The target is the ACT domain-containing protein from Methanonatronarchaeia: MKLVKQVSVFLKNQPGELARLFKEIDDGGIDVSAFEIAEAGDFGVIRLITPEPERLKQKLGASDYTVSEVRVISINSGDVSRASAILGRSDINIEYAYSACHIDGENRVIMKVDDPEAGLNAIKK

The binder is an antibody Fv, with H: marking its heavy chain, L: its light chain, and residues numbered sequentially along each: VH: QVQLVQSGAEVKKPGSSVKVSCKASGGLDRRGLLSWVRQAPGQGLEWMGGIIPYLDFINYAQKFQGRVTITADESSAYMELSSLRSEDTAVYYCATEFTYDKGLYNDYWGQGTLVTVSS VL: DIQMTQSPSTLSASVGDRVTITCRASQNIDNFLAWYQQKPGKAPNLLIYKATNLQTGVPSRFSGSGSGTEFTLTISSLQPDDLATYYCQQIMPPSTFGQGTKVEVK

A model of the two together, with the target as the first chain:
């Protein structure tokens, strides 16, 4: 388990916008390990996990996308129950979570918590 | 209905930092964009950055990138501007949308906080 | 960043006149544009959202039009209370304001 960077992309909630985003990512040759859509009416945020977050930010910024980043915790799915209990006892809130599928059955869960460093330290012990 | 109450005026020396707070009566609408906008004396409005807490999304204007930090908790937002210079003398406003139906528009504004940067 | 250009910078008109303020965006912003009124010493007030929608409580003499790159705020019959500076704003982060139009009433 480790801290990773999530790249968040601000998009209009209109037909074709997601496809346009992924075409830019594909044109840059950048792999996406996980994503989810957090929707807020006329707009939304696409949350992306990639092995190359700095390349992704640079590519999308050059294509006039508005991006931001935040640190999140990546854990194996088998650790979710234990990690969530530890975070709860440590008074560390889980703000959202989503899964990332792996070929051959090992899955990761991405967790955004209110204190990523403290959360990771708590889970490690 | 909604009131945004900002912290009081500040006088700062060049090179220091300032942190302005913005408290929403009844709590911050975490689904709305909360923006920080400044206005130097006799000048126009200048957007500095904004946060949508529900989306975990923060964006800064390029001019302020690296000097500004925007954060929020359940009731308040904060803007910290570092490495202050005399041209940072301005009134600083927080503003937000309190209804979901309008999108990202600023229909509620704080009273403004005067920050004066002088030796 | 998207540049917003307002014209005119200053406008002087008589009570009852029709007043038009124009805002041009450096690229297409669809209808993601707002208009604000700011009176001296006060925070701005939202007049128009989504380019054409009148904010609750704003007098019906105010209207907005346009889409894409060219937008207009119209005051159909100028009143003495309309002495203010008016700003357009494109609202997609990173957001930008026009430089403002100061309206003086003769």
């Amino acid at each position: 388990m480790k801290l990773v960077k999530q790249v968040s992309v601000f998009l209009k909630n209109q037909p074709g916008e997601l496809a346009r985003l992924f075409k830019e990512i594909d044109d840059g040759g950048i792999d996406v390990s996980a994503f989810e859509i957090a929707e807020a009416g006329d707009f939304g945020v696409i949350r992306l996990i990639t092995p190359e977050p700095e390349r992704l930010k640079q590519k999308l910024g050059a294509s006039d996308y508005t991006v931001s980043e935040v640190r999140v915790i990546s854990i194996n799915s088998g650790d979710v129950s234990r990690a969530s209990a530890i975070l709860g006892r440590s008074d560390i809130n889980i703000e959202y979570a989503y899964s990332a599928c792996h070929i051959d059955g090992e899955n990761r869960v991405i967790m955004k918590v209110d204190d990523p460093e403290a959360g990771l330290n708590a889970i490690k012990k | 209905q909604v009131q945004l109450v900002q912290s009081g005026a500040e006088v700062k020396k060049p090179g220091s930092s300032v942190k302005v707070s913005c408290k929403a009566s009844g709590g911050l609408d975490r689904r709305g964009l909360l923006s920080w906008v400044r206005q130097a004396p006799g000048q126009g409005l200048e957007w500095m950055g904004g946060i949508i807490p529900y989306l975990d999304f923060i964006n800064y204007a390029q001019k302020f990138q690296g000097r500004v930090t925007i954060t929020a908790d359940e009731s308040s937002a904060y803007m910290e501007l570092s490495s202050l210079r005399s041209e940072d003398t301005a009134v600083y406003y927080c503003a937000t949308e309190f209804t979901y139906d309008k999108g990202l528009y600023n229909d509620y504004w704080g009273q403004g906080t005067l920050v004066t940067v002088s030796s | 960043d998207i540049q917003m250009t307002q014209s005119p910078s200053t406008l002087s008109a008589s009570v009852g006149d029709r007043v038009t303020i124009t805002c041009r965006a450096s690229q297409n912003i669809d209808n993601f544009l707002a208009w604000y009124q700011q009176k001296p010493g006060k925070a701005p007030n939202l007049l128009i959202y989504k380019a054409t929608n009148l904010q609750t409580g704003v007098p019906s003499r105010f209207s907005g039009s346009g889409s894409g790159t060219e937008f207009t705020l119209t005051i159909s019959s100028l009143q003495p209370d309309d002495l203010a500076t008016y700003y357009c704003q494109q609202i997609m982060p990173p957001s930008t304001f026009g430089q403002g139009t100061k309206v003086e009433v003769k």

Every structure here is a computed model, and whether a substitution raises, lowers or preserves binding was likewise judged by computation, not measured.

H:Phe57 sits in CDR-H2, where its ring packs against the target's Phe10, Val45, Thr66 and Ser68. H:Phe57Ser: good idea or bad idea for binding? Bad idea, by prediction; binding drops, and the starting design remains the running best. The model gives no trustworthy placement for the serine, so its new contacts can't be read. A likely reason is that serine, small and polar, cannot fill the space of an aromatic ring among these largely nonpolar neighbors.

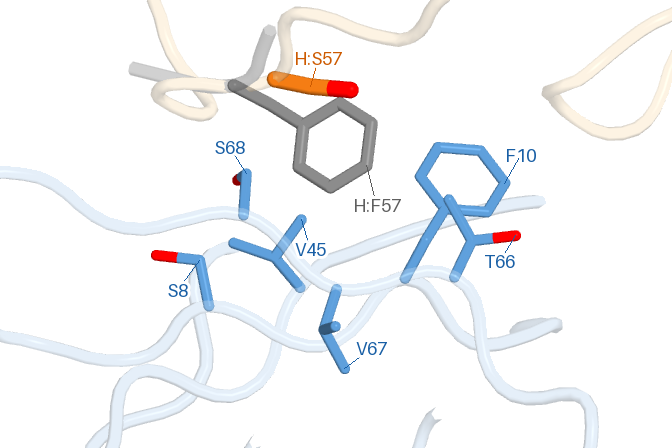
H:Phe57Ser in close-up, with the old side chain gray, the new one orange and target residues, including Phe10, Val45, Thr66 and Ser68, blue. Each close-up shows one of several predicted models, with close polar atoms joined by dashes; only those that persist from model to model count as bonds in the text.

Two positions along in the same loop, H:Asn59 packs against the target's Thr66. Is H:Asn59Leu likely to make the binder stickier toward the target? No, it is predicted to be less sticky, and the substitution is dropped. Leucine's position is not modelled reliably either. Perhaps a polar side chain simply suits the neighborhood of a threonine better than a greasy one.

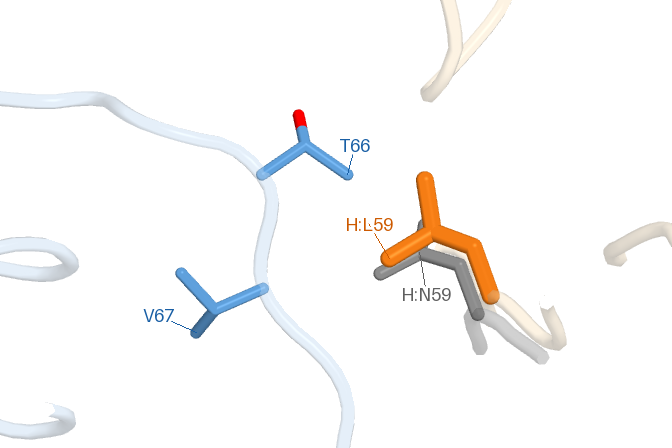
H:Asn59Leu in close-up, with the target's Thr66 and Val67.

Now the light chain. L:Phe32, in CDR-L1, packs against the target's Lys12 and Phe43. What does L:Phe32Pro do to binding? Nothing notable is predicted; binding holds roughly steady, and the running best stays as it was. The proline makes no lasting contact with the target. Losing the ring's contacts at so little predicted cost suggests that phenylalanine was contributing little here.

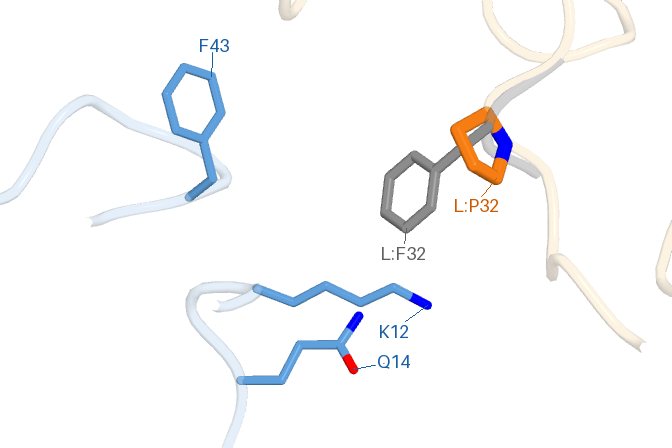
L:Phe32Pro in close-up, with the target's Lys12, Gln14 and Phe43.

The next step makes two substitutions at once, H:Ile58Arg + L:Pro93Ser. H:Ile58, in CDR-H2, makes only marginal contact with the target's Ser68. L:Pro93, in CDR-L3, packs against Phe10, and its backbone hydrogen-bonds to Thr66. Good idea or bad idea for binding? A bad idea, and a costly one: predicted binding falls sharply, and the pair is discarded. Neither new residue is placed with confidence. Arginine brings bulk and charge while serine gives up nonpolar surface, but the two were made together, so the blame can't be divided.

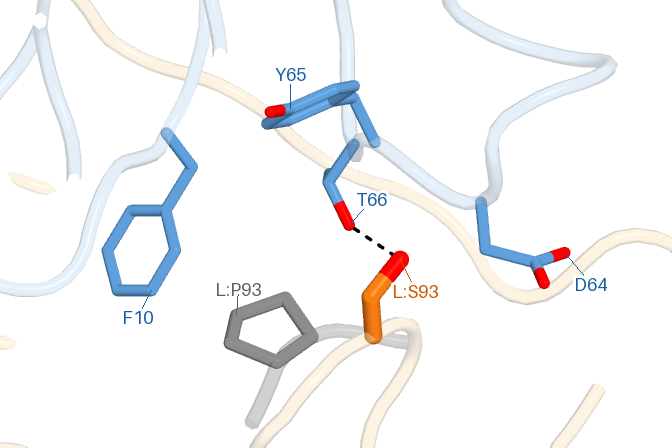
The L:Pro93Ser half of H:Ile58Arg + L:Pro93Ser in close-up, with the target's Phe10, Asp64, Tyr65 and Thr66.

Back to L:Phe32, still packed against the target's Lys12 and Phe43. Is L:Phe32Trp likely to make the binder stickier toward the target? Yes, it is predicted to be stickier, and the design carrying it becomes the running best. The tryptophan packs against Phe10, Lys12 and Asp42. Elsewhere, H:Asp56 gains a salt bridge with Lys112, and H:Phe57 now also packs on Ser8. The larger aromatic surface probably helps, since it can cover more of the target.

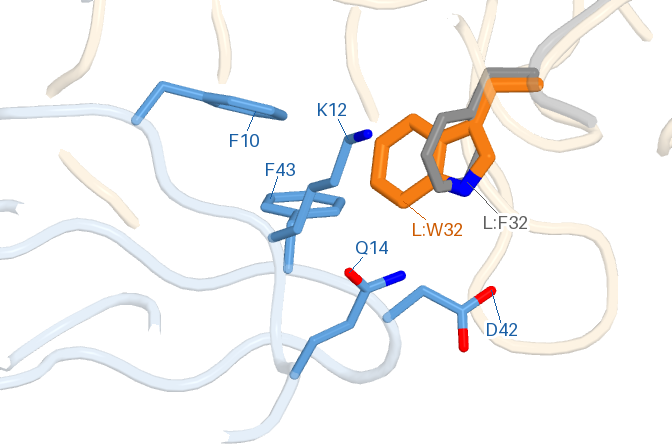
L:Phe32Trp in close-up, with the target's Phe10, Lys12, Gln14, Asp42 and Phe43.

Another pair follows, H:Leu33Ala + L:Asp30Glu. H:Leu33, in CDR-H1, has no steady contact with the target, while L:Asp30, in CDR-L1, forms a salt bridge with Lys12. What does the pair do to binding? It is predicted to strengthen it, and both substitutions are carried forward. Alanine still touches nothing on the target. Glutamate keeps the salt bridge and adds a hydrogen bond to Gln14, plausibly because it has the same charge on a longer side chain. Around them, H:Tyr54 now packs on Ala40, H:Phe57 on Val9 and L:Trp32 on Phe43, while L:Met92 loses Phe10. The gain belongs to the pair, as neither change was tried alone.

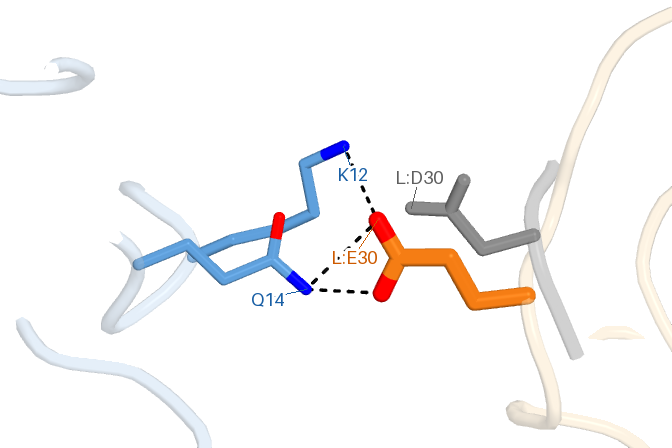
The L:Asp30Glu half of H:Leu33Ala + L:Asp30Glu in close-up, with the target's Lys12 and Gln14.

H:Leu55, in CDR-H2, packs against the target's Ala38, Phe43 and Val45, and its backbone hydrogen-bonds to Arg47. H:Leu55Trp: good idea or bad idea for binding? Bad idea; binding is predicted to drop steeply, and leucine stays. No dependable position emerges for the tryptophan. Its size is the likely problem, if the space that holds a leucine has no room for a double ring.

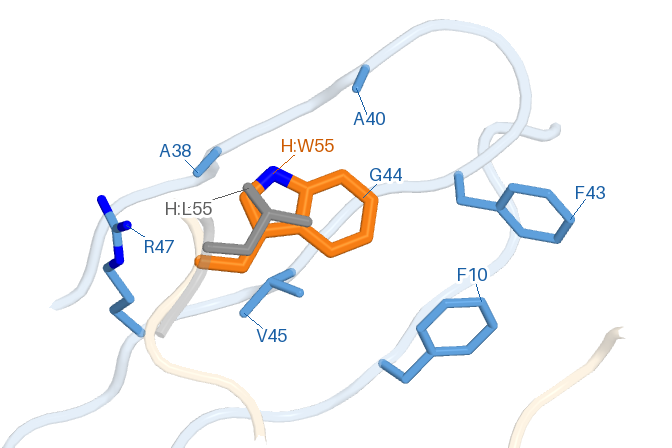
H:Leu55Trp in close-up, with the target's Phe10, Ala38, Ala40, Phe43, Gly44, Val45 and Arg47.

Next come two residues with no steady target contact in the running best: H:Tyr100 in CDR-H3 and L:Ile91 in CDR-L3. Is H:Tyr100Arg + L:Ile91Val likely to make the binder stickier toward the target? Yes, likely stickier according to the prediction, and both are kept. Yet neither arginine nor valine makes steady contact with the target, so the contacts don't explain the gain, nor can it be assigned to one of them.

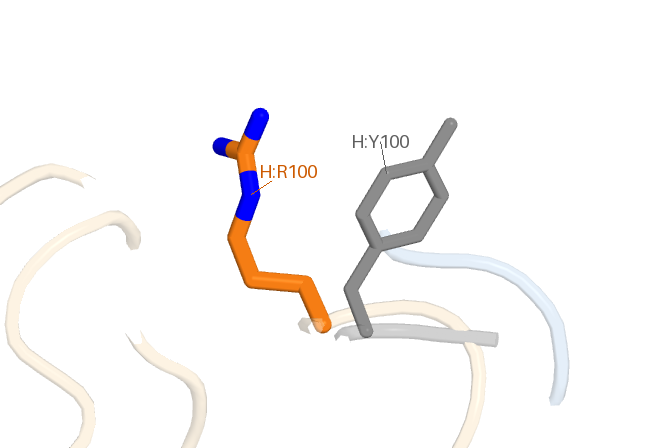
The H:Tyr100Arg half of H:Tyr100Arg + L:Ile91Val in close-up, with no target residue close enough to be drawn.

H:Leu28, in CDR-H1, also has no steady contact with the target. What does H:Leu28Ser do to binding? The prediction is that it strengthens it, and serine joins the running best. It touches the target no more than leucine did. This substitution was made alone, so the predicted gain is its own, but the contacts leave the cause open.

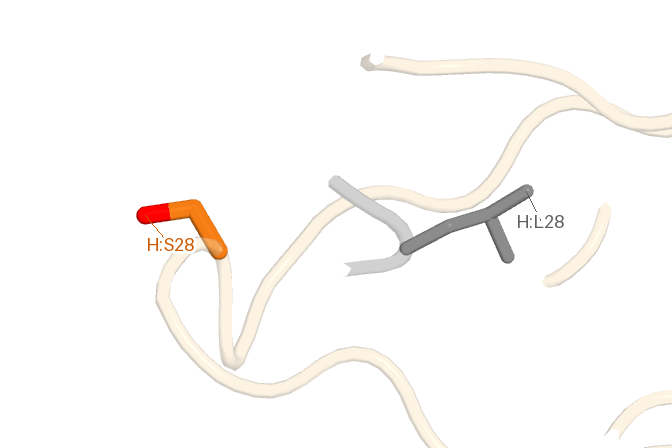
H:Leu28Ser in close-up, with the old binder laid onto the new pose and no target residue close enough to be drawn.

Consider two neighbors in CDR-H2. H:Asp56 forms a salt bridge with the target's Lys112, hydrogen-bonds to Tyr96, and packs on Tyr96 and Val70, though it also lies close to the like-charged Glu95. H:Phe57 packs across Ser8, Val9, Phe10, Val45, Thr66, Val67 and Ser68. H:Asp56Leu + H:Phe57Leu: good idea or bad idea for binding? Bad idea; a large loss is predicted, and the pair is rejected. Neither leucine is placed reliably. Leucine has no charge to offer Lys112 and no aromatic ring to replace phenylalanine's, though the shares of the two changes remain unknown.

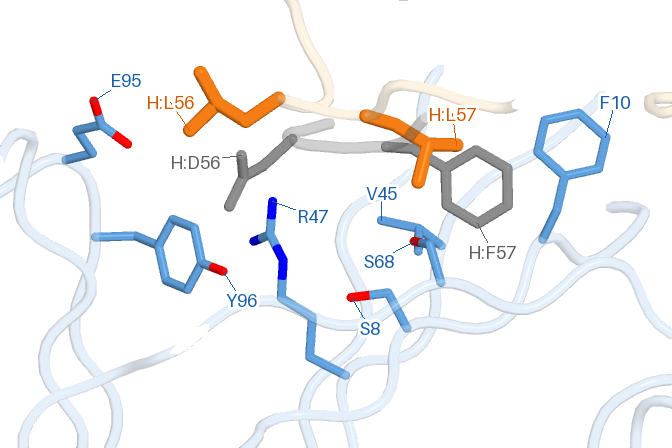
H:Asp56Leu + H:Phe57Leu in close-up, with the target's Ser8, Phe10, Val45, Arg47, Ser68, Glu95 and Tyr96.

H:Leu55 returns, now packing against the target's Ala38, Ala40, Phe43, Gly44 and Val45, with its backbone still hydrogen-bonded to Arg47. Is H:Leu55Tyr likely to make the binder stickier toward the target? No, it is predicted to be far less sticky, and the running best is unchanged. Tyrosine keeps most of the packing, and its side chain hydrogen-bonds to the backbone of Glu39. But the bond to Arg47 goes, as do H:Tyr54's contact with Ala40 and H:Asp56's with Val70 and its hydrogen bond to Tyr96. Tyrosine's extra bulk may be what disturbs these neighbors.

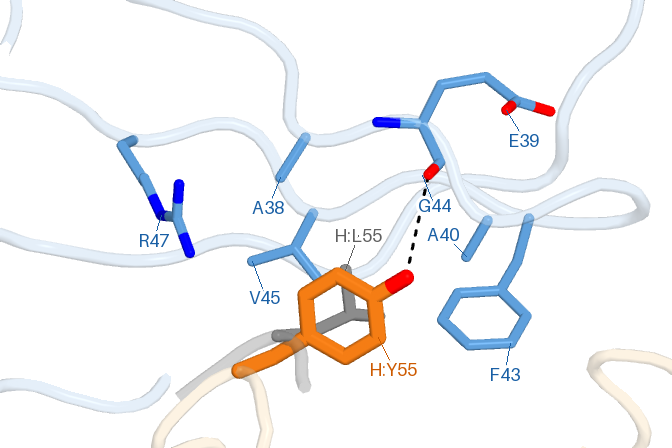
H:Leu55Tyr in close-up, with the target's Ala38, Glu39, Ala40, Phe43, Gly44, Val45 and Arg47.

H:Lys102, in CDR-H3, packs against the target's Ala40. What does H:Lys102Ile do to binding? It is expected to weaken it greatly, so lysine stays. Oddly, isoleucine keeps Ala40 and adds Phe43. The contacts alone would not suggest a loss, and they leave it unexplained.

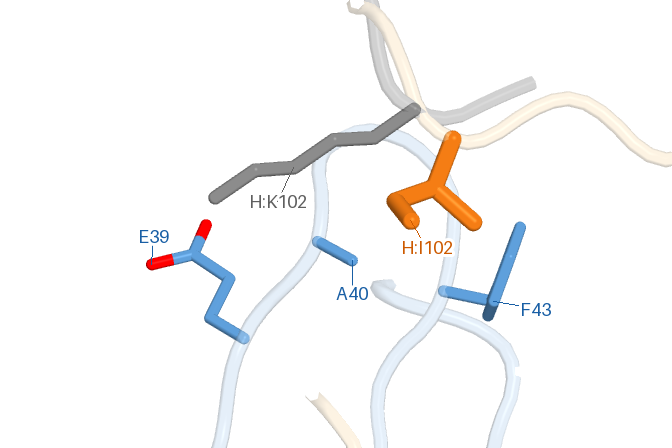
H:Lys102Ile in close-up, with the target's Glu39, Ala40 and Phe43.

L:Pro93 packs against the target's Phe10, and its backbone hydrogen-bonds to Thr66. L:Pro93Ala, this time on its own: good idea or bad idea for binding? Bad idea; predicted binding drops heavily, and proline is retained. Alanine shows the same packing and the same backbone bond, so the listed contacts offer no reason for the fall.

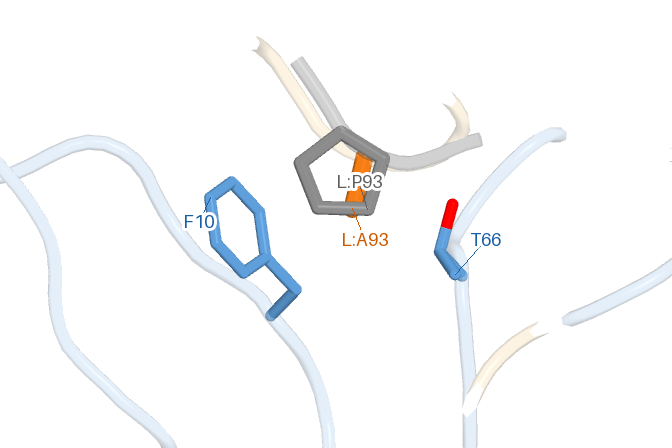
L:Pro93Ala in close-up, with the target's Phe10 and Thr66.

H:Leu104, in CDR-H3, packs against two of the target's aromatic residues, Phe10 and Phe43. Is H:Leu104Trp likely to make the binder stickier toward the target? No, much less sticky, the prediction says, and leucine is kept. The tryptophan holds no steady contact with the target, perhaps because it is too large for leucine's place.

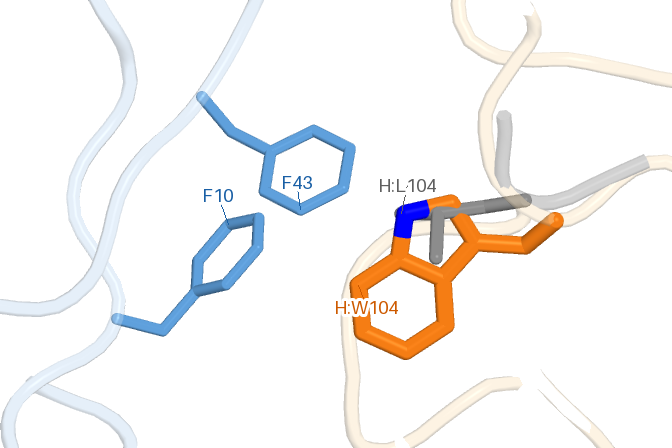
H:Leu104Trp in close-up, with the target's Phe10 and Phe43.

H:Tyr54 packs on the target's Ala40. Beside it, H:Asp56 has its salt bridge with Lys112, its hydrogen bond to Tyr96 and its packing on Val70 and Tyr96, all close to Glu95. What does H:Tyr54Met + H:Asp56Ser do to binding? It is predicted to weaken it severely, and neither change is adopted. Methionine still packs on Ala40. Serine hydrogen-bonds to Glu95 but, being uncharged, cannot form the salt bridge with Lys112. That loss is a reasonable suspect, though the pair leaves it unproven.

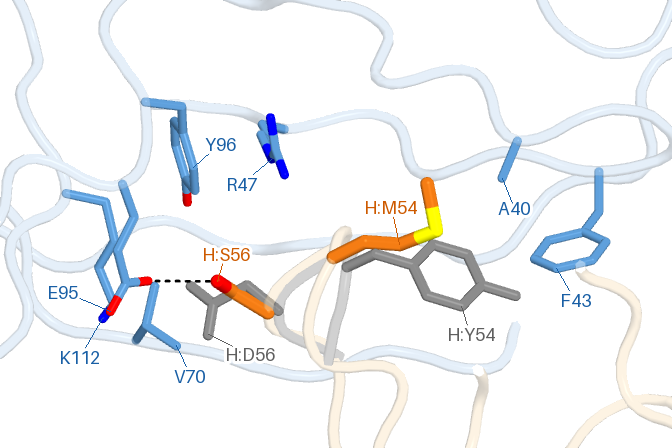
H:Tyr54Met + H:Asp56Ser in close-up, with the target's Ala40, Phe43, Arg47, Val70, Glu95, Tyr96 and Lys112.

A milder pair touches the same loop, with H:Leu55 and H:Asp56 making the contacts already described. H:Leu55Val + H:Asp56Asn: good idea or bad idea for binding? Bad idea; binding is predicted to drop, and the running best stands. Valine keeps Ala38, Val45 and the backbone bond to Arg47, but loses Ala40, Phe43 and Gly44. Asparagine packs on Tyr96 and hydrogen-bonds to Glu95, without the salt bridge to Lys112. Nearby, H:Ile52 and H:Tyr54 pick up Phe43, while H:Phe57 loses Ser68 and L:Trp32 loses Lys12. A smaller side chain and a missing charge both fit the result, but they can't be separated.

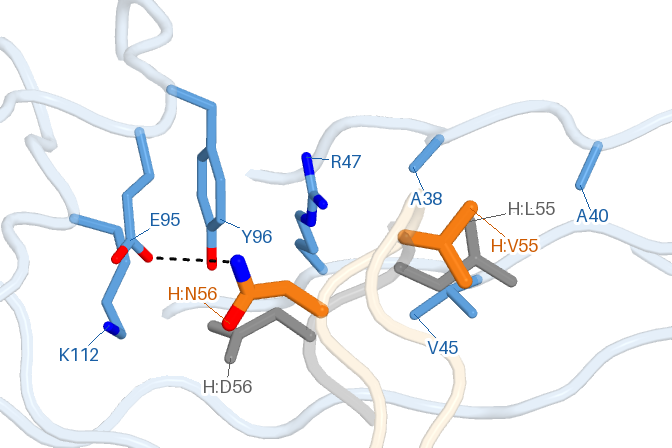
H:Leu55Val + H:Asp56Asn in close-up, with the target's Ala38, Ala40, Val45, Arg47, Glu95, Tyr96 and Lys112.

The overall best is therefore the design that took up H:Leu28Ser, on top of L:Phe32Trp, H:Leu33Ala + L:Asp30Glu and H:Tyr100Arg + L:Ile91Val. It is predicted to bind far better than the starting design: VH: QVQLVQSGAEVKKPGSSVKVSCKASGGSDRRGALSWVRQAPGQGLEWMGGIIPYLDFINYAQKFQGRVTITADESSAYMELSSLRSEDTAVYYCATEFTRDKGLYNDYWGQGTLVTVSS VL: DIQMTQSPSTLSASVGDRVTITCRASQNIENWLAWYQQKPGKAPNLLIYKATNLQTGVPSRFSGSGSGTEFTLTISSLQPDDLATYYCQQVMPPSTFGQGTKVEVK

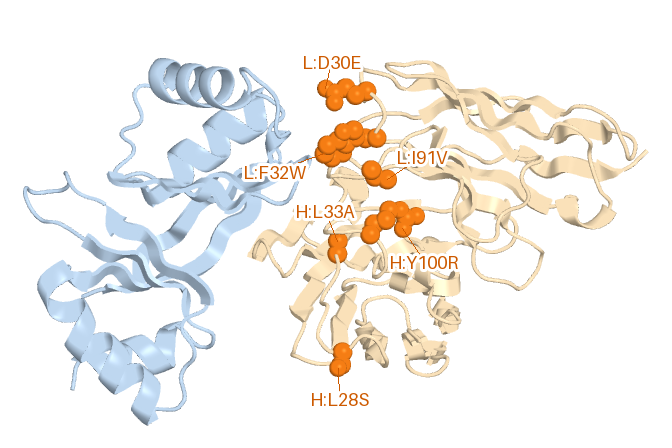
The whole final complex, with the target pale blue, the binder pale orange and the side chains that differ from the start shown as orange spheres.

What does this target want from a binder? The predictions favor nonpolar side chains of the right size against its Phe10, Ala38, Phe43 and Val45, with matching charges for Lys12, Asp42 and Lys112. At H:55, leucine is favored: tryptophan and tyrosine both fare much worse, and valine fares worse alongside a second change. At H:104, leucine is again favored over tryptophan. H:57 calls for phenylalanine, since serine loses, as does leucine in a pair. L:32 rewards tryptophan, while phenylalanine and proline come out about level.

Among the polar positions, an acid at L:30 pairs with Lys12; glutamate looks promising, though it was tested only with H:Leu33Ala. Aspartate at H:56 is best kept for Lys112 despite nearby Glu95, though its replacements always came with another change. L:Lys50 pairs with Asp42 and was never varied. Asparagine at H:59 is favored over leucine. Keep H:Lys102 and L:Pro93 too, even though contacts don't explain why isoleucine or alanine does so badly there.

Avoid, then, oversized rings at H:55 and H:104, and uncharged stand-ins at H:56. Don't ignore residues away from the interface either: H:Leu28Ser is predicted to help without touching the target. Whether any of these designs truly binds remains unknown.